# Reading a nanobody interface on FhuF

The nanobody studied here covers a patch of helices and loops on the siderophore-iron reductase FhuF from Pseudoalteromonas, where charged side chains lie among aromatic and aliphatic ones. All structures and binding effects described are computed, not measured.

Target sequence: MLPNLTPFFKQPYQAYARGVSLQSSHPTLDFAEFITSAHFVDHVTHFSRQQGVMRPRAQASVWHMHYTLSIFPSIIVSQSLLKISLPLQLHELSYEPKHMRILLPSQGSECLMDNTDSRYRGLLFDHLSPLHDCLQEQFGVKKRTLWSNCFYRLNDLFETIVQIVGPHPTLVTDRQILNHADNIAQLNNPLKFKTITCHDKNGHYQLRPECCLLHQREDGSYCHDCPKHKHHMHHVKARRHKTR

Starting nanobody: EVQLVESGGGVVQPGGSLRLSCAASGFKFRNYEDHWVRQAPGKGPEWVSSIVATGDEILYADSVKGRFTISRDNSKNTLYLQMNSLRPEDTALYYCARTDLISSRGTLGGLYVDYSSQGTLVTVSS

The two are predicted to dock like this:
């Protein structure tokens, strides 16, 4: 856990902050070197095979869904609540494979510019984009699938952080800009998806932009919000949900 | 079928000890983080302890630190909670739970949980 996050990730929430630290008592690797190595392929493959996933594209997506859950809570609180720009450039990071933990050189510094772009450009373009390039090259997974995973994770975890700390104007603003802006830091926003809103008797919900391939796990089924679920056709406006 | 079956609950005097066990089946136990959660009569669920799949990183609630010890045996697919120096306020229904970091979340004591047991009653009274 980053030390300055302790006030936010008190019990029972400490586990949300495990993925980002300054120190480790376990073996670590240079992250930029690791993600281009055969050891990274072995790491991702081994992790995902333990979930029963045998196809390379799905192995990358399964690992990426764990990775984003591991690191995003610490990043959201640091950047949206504390207004810190975290040092997320891959070449500055160490990685602990055992727990999917990244090690930062510092807790970051306060952003001079109080806007979403300055806070989040490092995550999108210095961390996730080059990581996605490596995953696509090594596993053949589409970058659109990986960005859809990030879209899902960020939205899920923004909601979770609101449940932990209550509503906060910067959490609302950063979430809205990340979802809807055409550009972040003068680059195309990779999180801007065209979403489909569905309706059932419980209200409205949004489909995921892409299938995350989690259904390829041994015990997997399509998520309720999966665009490949048989209940979510391109022409469906609203659909009655069967009560179970 | 995923199953978590706990045992070792009962009645004990203050200052006494109990050991809870949770037997896992129908999944690869070594791949999951495990938790103990308790619910006192008339109260909401309260997180007690967590252990990572490898067994080497552990968290405790402040109310149980130094008294309770979580452990796991991956060869037996079993999670344990050793409860020492028990107090009347430890009286609760105790659940074991697992977290899948990929799948849908549920909340139990503020945790991501995809499966939990039915619970075993621990009563601490004179």

Numbering is sequential along each chain, without an antibody scheme. Each candidate is compared with the baseline, the best design so far.

## 1. G109→F

What does G109→F do in the binder's third hypervariable loop, CDR3?

Prediction: The change is tolerated, with predicted affinity about the same. Glycine only grazes target P12, whereas phenylalanine rests against it and adds a backbone hydrogen bond with target Y13. The extra contacts bring no clear benefit, so the baseline stays.

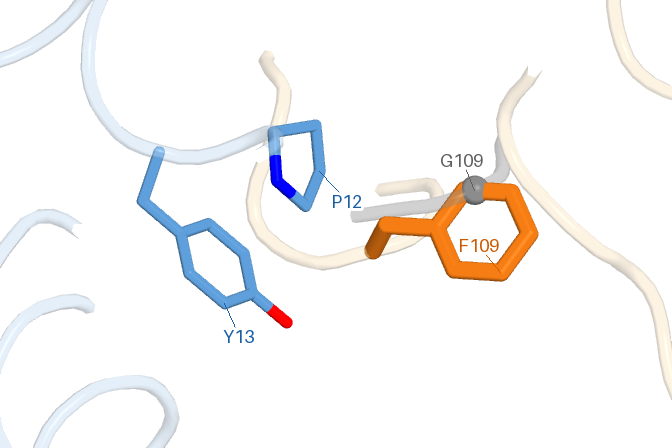
G109→F beside target P12 and Y13, with the old side chain gray, the new one orange and target residues blue. These views use one predicted model apiece and draw its polar contacts as dashes; the description keeps to bonds found in a majority of the models.

## 2. L59→Q and R105→Y

How does L59→Q, just after CDR2, fare with R105→Y in CDR3?

Prediction: The pair is predicted to destabilize the complex and is dropped. Binder L59 lightly touches target Q14, A15 and R18, while binder R105 brushes target D156 and E159. The candidate cannot be placed reliably, and these faint contacts do not explain the loss.

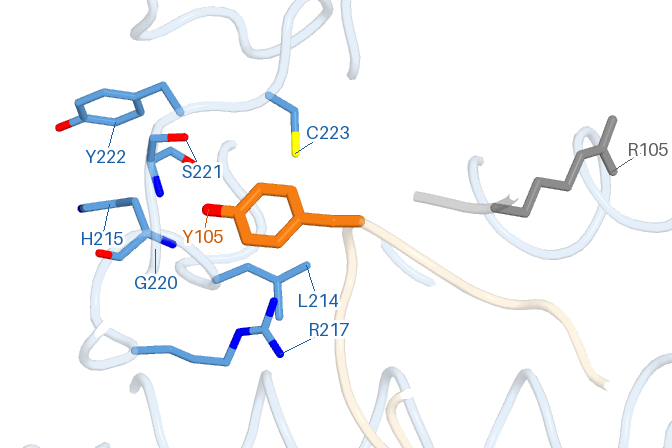
R105→Y, overlaid on the baseline pose, with target residues including L214, R217 and Y222.

## 3. Y32→F and I102→L

What follows from Y32→F in CDR1 and I102→L in CDR3?

Prediction: Computed affinity decreases, and the baseline stands. Binder Y32 hardly reaches the target, but I102 nestles against target H66, L214 and R217. Leucine's different branching may fit poorly, although the pose is uncertain and the missing tyrosine hydroxyl could also matter.

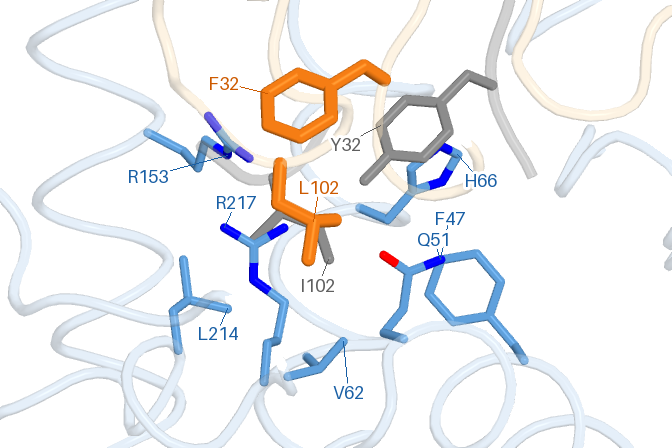
I102→L and Y32→F with target residues including Q51, H66, L214 and R217.

## 4. V52→S

What happens with V52→S in CDR2?

Prediction: This change is predicted to be damaging, so valine stays. It only skims target R18 and H99, and serine yields no dependable pose. Perhaps the nonpolar valine supports the loop's shape.

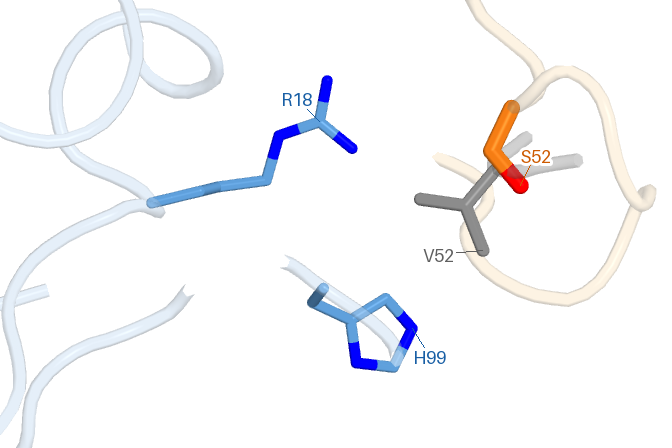
V52→S near target R18 and H99.

## 5. S104→Y

How does CDR3 respond to the larger side chain of S104→Y?

Prediction: The change is predicted to stabilize the complex and joins the baseline. Serine has no lasting target contact, while tyrosine hydrogen-bonds to target D156, suggesting that its reach helps. Binder L59 and I102 also gain packing against target A15 and M65, respectively.

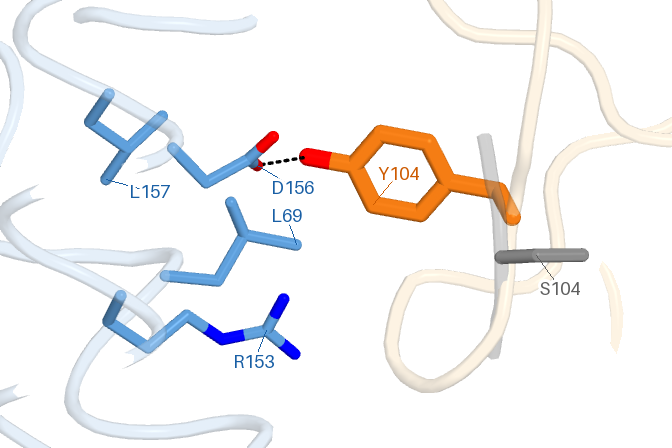
S104→Y with target L69, R153, D156 and L157.

## 6. Y112→R

What does a positive charge, Y112→R, do late in CDR3?

Prediction: Modelled affinity increases, and arginine is carried forward. Like tyrosine, it contacts target Y16 and T160, but it adds a salt bridge to target D156. That attraction plausibly outweighs repulsion from nearby target R153.

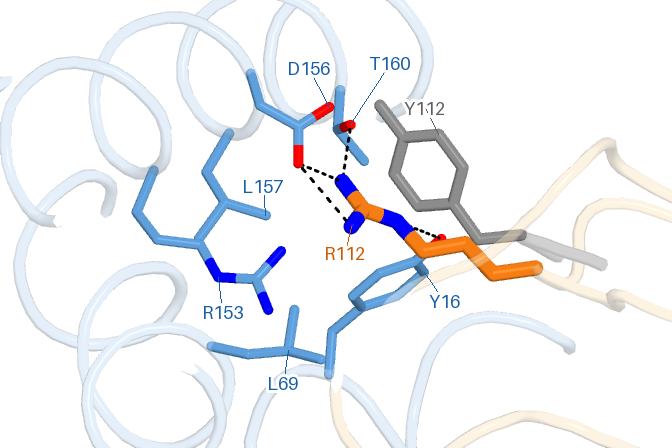
Y112→R with target residues including Y16, R153, D156 and T160.

## 7. E57→Q and D100→Q

What if E57→Q in CDR2 and D100→Q in CDR3 replace acids with amides?

Prediction: The pair is predicted to be highly damaging and is set aside. In the baseline, binder E57 forms a salt bridge with target R101, and binder D100 with target R217. Neutral glutamine can form neither, which may explain why no reliable pose emerges, though the two effects cannot be separated.

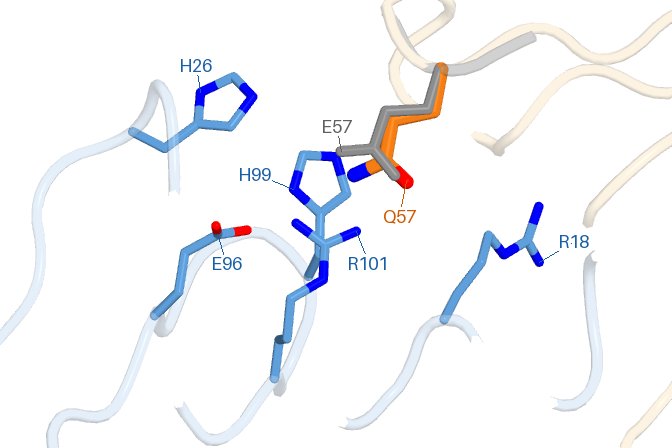
E57→Q, overlaid on the baseline pose, with target residues including E96, H99 and R101.

## 8. I58→T

Does I58→T matter at the edge of CDR2?

Prediction: It is predicted to be advantageous and enters the baseline. Neither side chain steadily contacts the target. Binder V52 gains packing against target R18, while binder Y104 loses its hydrogen bond to target D156. These shifts do not readily explain the gain.

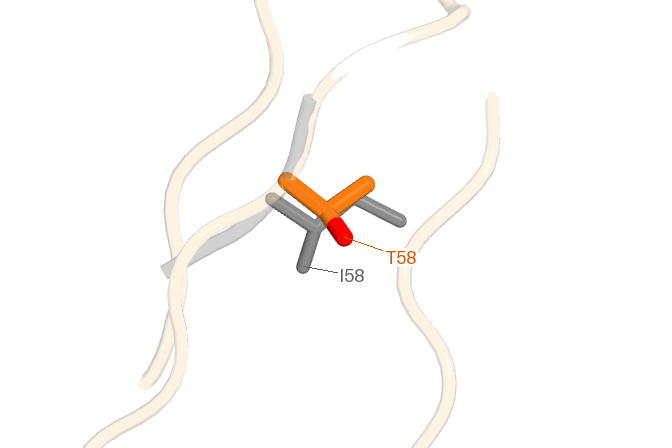
I58→T, with no target residue close enough to draw.

## 9. L111→I and R112→P

How do the adjacent CDR3 changes L111→I and R112→P fare?

Prediction: Together they are predicted to stabilize the complex, and both are kept. Isoleucine, like leucine, lies against target P12. Proline retains packing with target Y16 but gives up arginine's hydrogen bonds and salt bridge, while binder Y104 settles against target Y16 and L69. A better loop shape may compensate, but neither change can be credited alone.

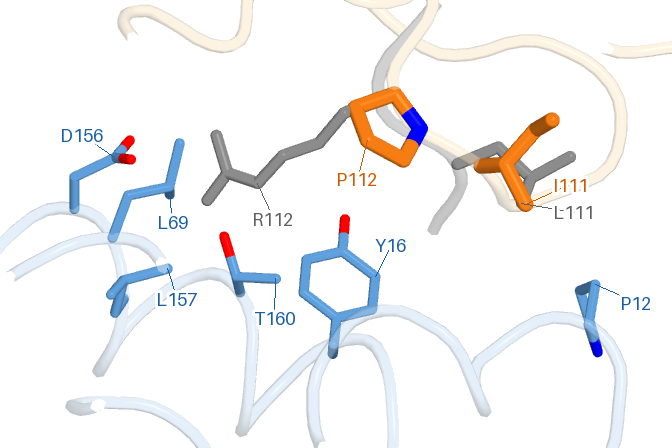
L111→I and R112→P with target residues including P12, Y16 and D156.

## 10. I102→T and G110→D

What comes of making CDR3 more polar with I102→T and G110→D?

Prediction: Computed affinity decreases sharply, so neither is kept. Threonine hydrogen-bonds to target R217 but loses isoleucine's packing with target F47, Q51 and V62. Aspartate hydrogen-bonds to target Y13, which glycine scarcely meets. Lost nonpolar contact, lost glycine flexibility or both may outweigh the new bonds.

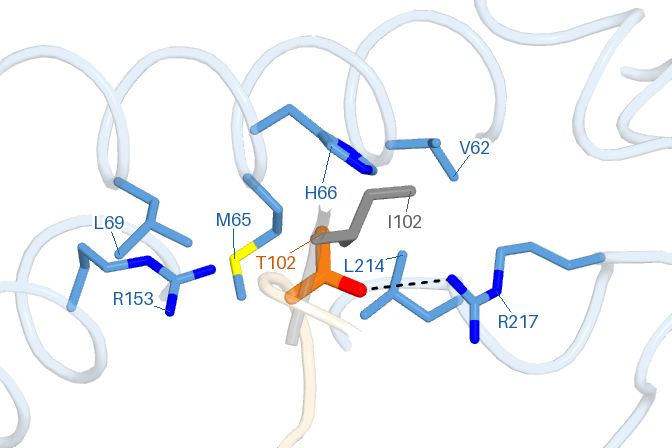
I102→T with target residues including V62, M65, L214 and R217.

## 11. N31→F and Y104→G

What if CDR1 gains a ring through N31→F while CDR3 sheds one through Y104→G?

Prediction: This candidate is predicted to destabilize the complex greatly and is discarded. Binder N31 normally hydrogen-bonds to the backbone of target Q50, and binder Y104 leans on target Y16 and L69. The new side chains cannot reproduce these interactions, so either loss may contribute. No trustworthy pose is available.

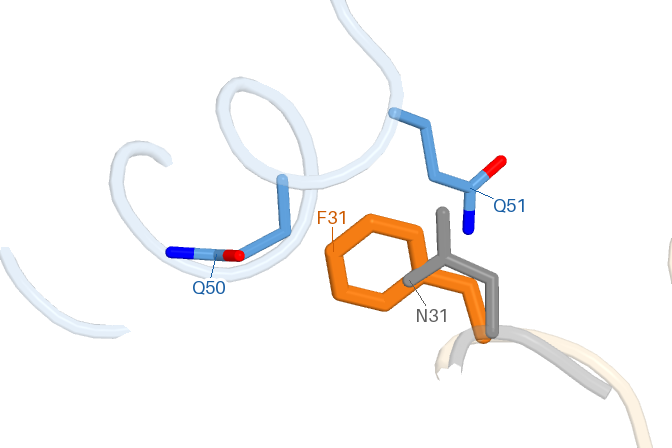
N31→F beside target Q50 and Q51.

## 12. D56→Y

What is the effect of D56→Y in CDR2?

Prediction: Expected affinity decreases steeply, and aspartate stays. It makes a salt bridge with target K98 and a hydrogen bond with target H99. A bulky, neutral tyrosine probably suits these partners poorly, though its placement is unresolved.

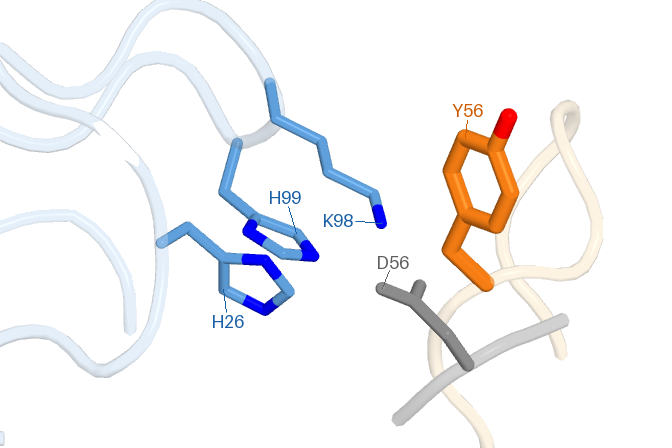
D56→Y with target H26, K98 and H99.

## 13. L59→V and Y104→D

How do two smaller side chains perform, L59→V after CDR2 and Y104→D in CDR3?

Prediction: They are predicted to be very damaging together, leaving the baseline unchanged. Valine keeps leucine's contact with target Q14 but loses A15. Aspartate forfeits tyrosine's packing with target Y16 and L69 and sits near the like-charged target D225, while binder R105 approaches target R153. Both reduced packing and repulsion may contribute.

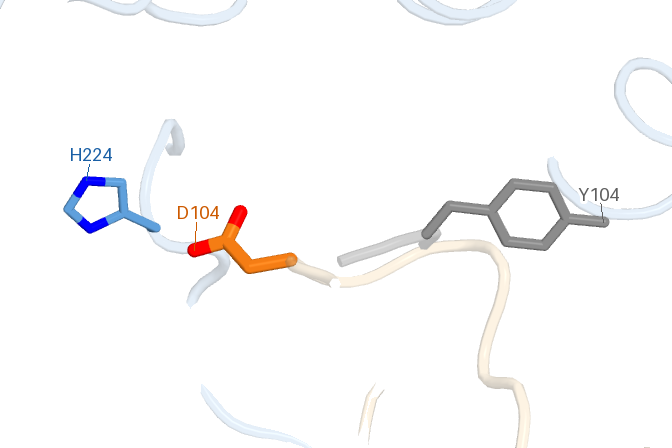
Y104→D near target H224, with the baseline binder overlaid on the new pose.

## 14. G110→S

What does adding a small side chain, G110→S, do in CDR3?

Prediction: Modelled affinity decreases greatly, so glycine remains. Serine presses against target P12 and Y13, which glycine only brushes, while binder I102 loses contact with target V62. Since the aspartate candidate also fares badly, this position may need glycine's small size or backbone freedom.

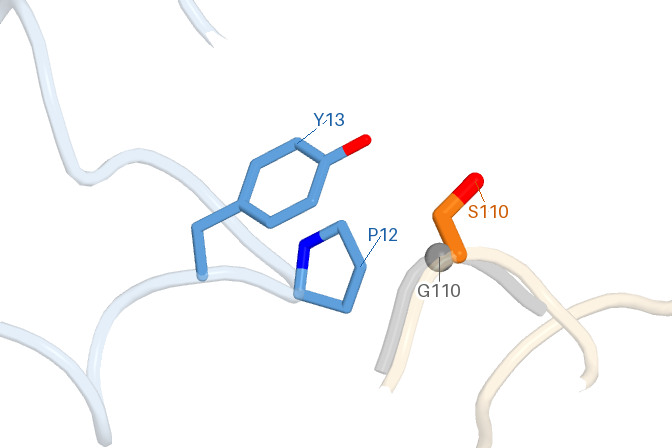
G110→S beside target P12 and Y13.

## What this target wants

The best design overall carries I58→T, S104→Y, L111→I and Y112→P, and its predicted binding is far better than that of the start.

Final nanobody: EVQLVESGGGVVQPGGSLRLSCAASGFKFRNYEDHWVRQAPGKGPEWVSSIVATGDETLYADSVKGRFTISRDNSKNTLYLQMNSLRPEDTALYYCARTDLISYRGTLGGIPVDYSSQGTLVTVSS

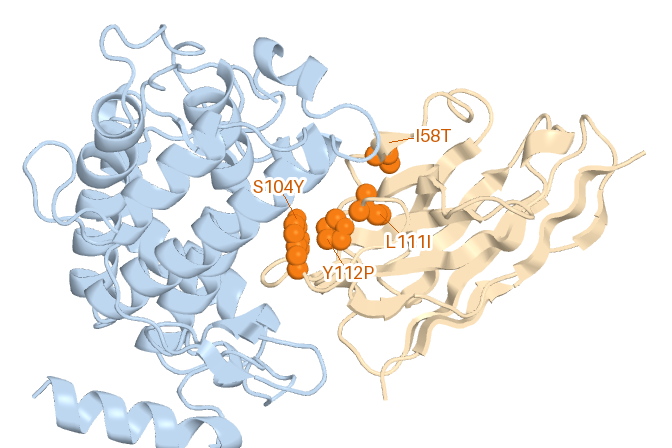
The whole final complex, with the target pale blue, the binder pale orange and side chains that differ from the start as orange spheres.

The predictions favor acidic binder residues facing the target's positive charges: E33, D56, E57 and D100 pair with target R18, K98, R101 and R217, respectively. Of these acids, only D56 is tested alone. Binder K28 adds a salt bridge to target E218, and binder N31 supplies an amide for the backbone of target Q50.

For packing, they favor binder isoleucine at 102 against target F47, V62, M65 and L214, and tyrosine at 104 against target Y16 and L69. Nonpolar binder W47, L59, I111 and P112 cover the target stretch from Q11 to Y16. Valine at binder position 52, threonine at 58 and glycine at 110 are preferred despite little direct contact.

The predictions argue against neutralizing the tested acids, putting smaller or polar residues at the main packing positions, or giving position 110 a side chain, even when the change adds contacts.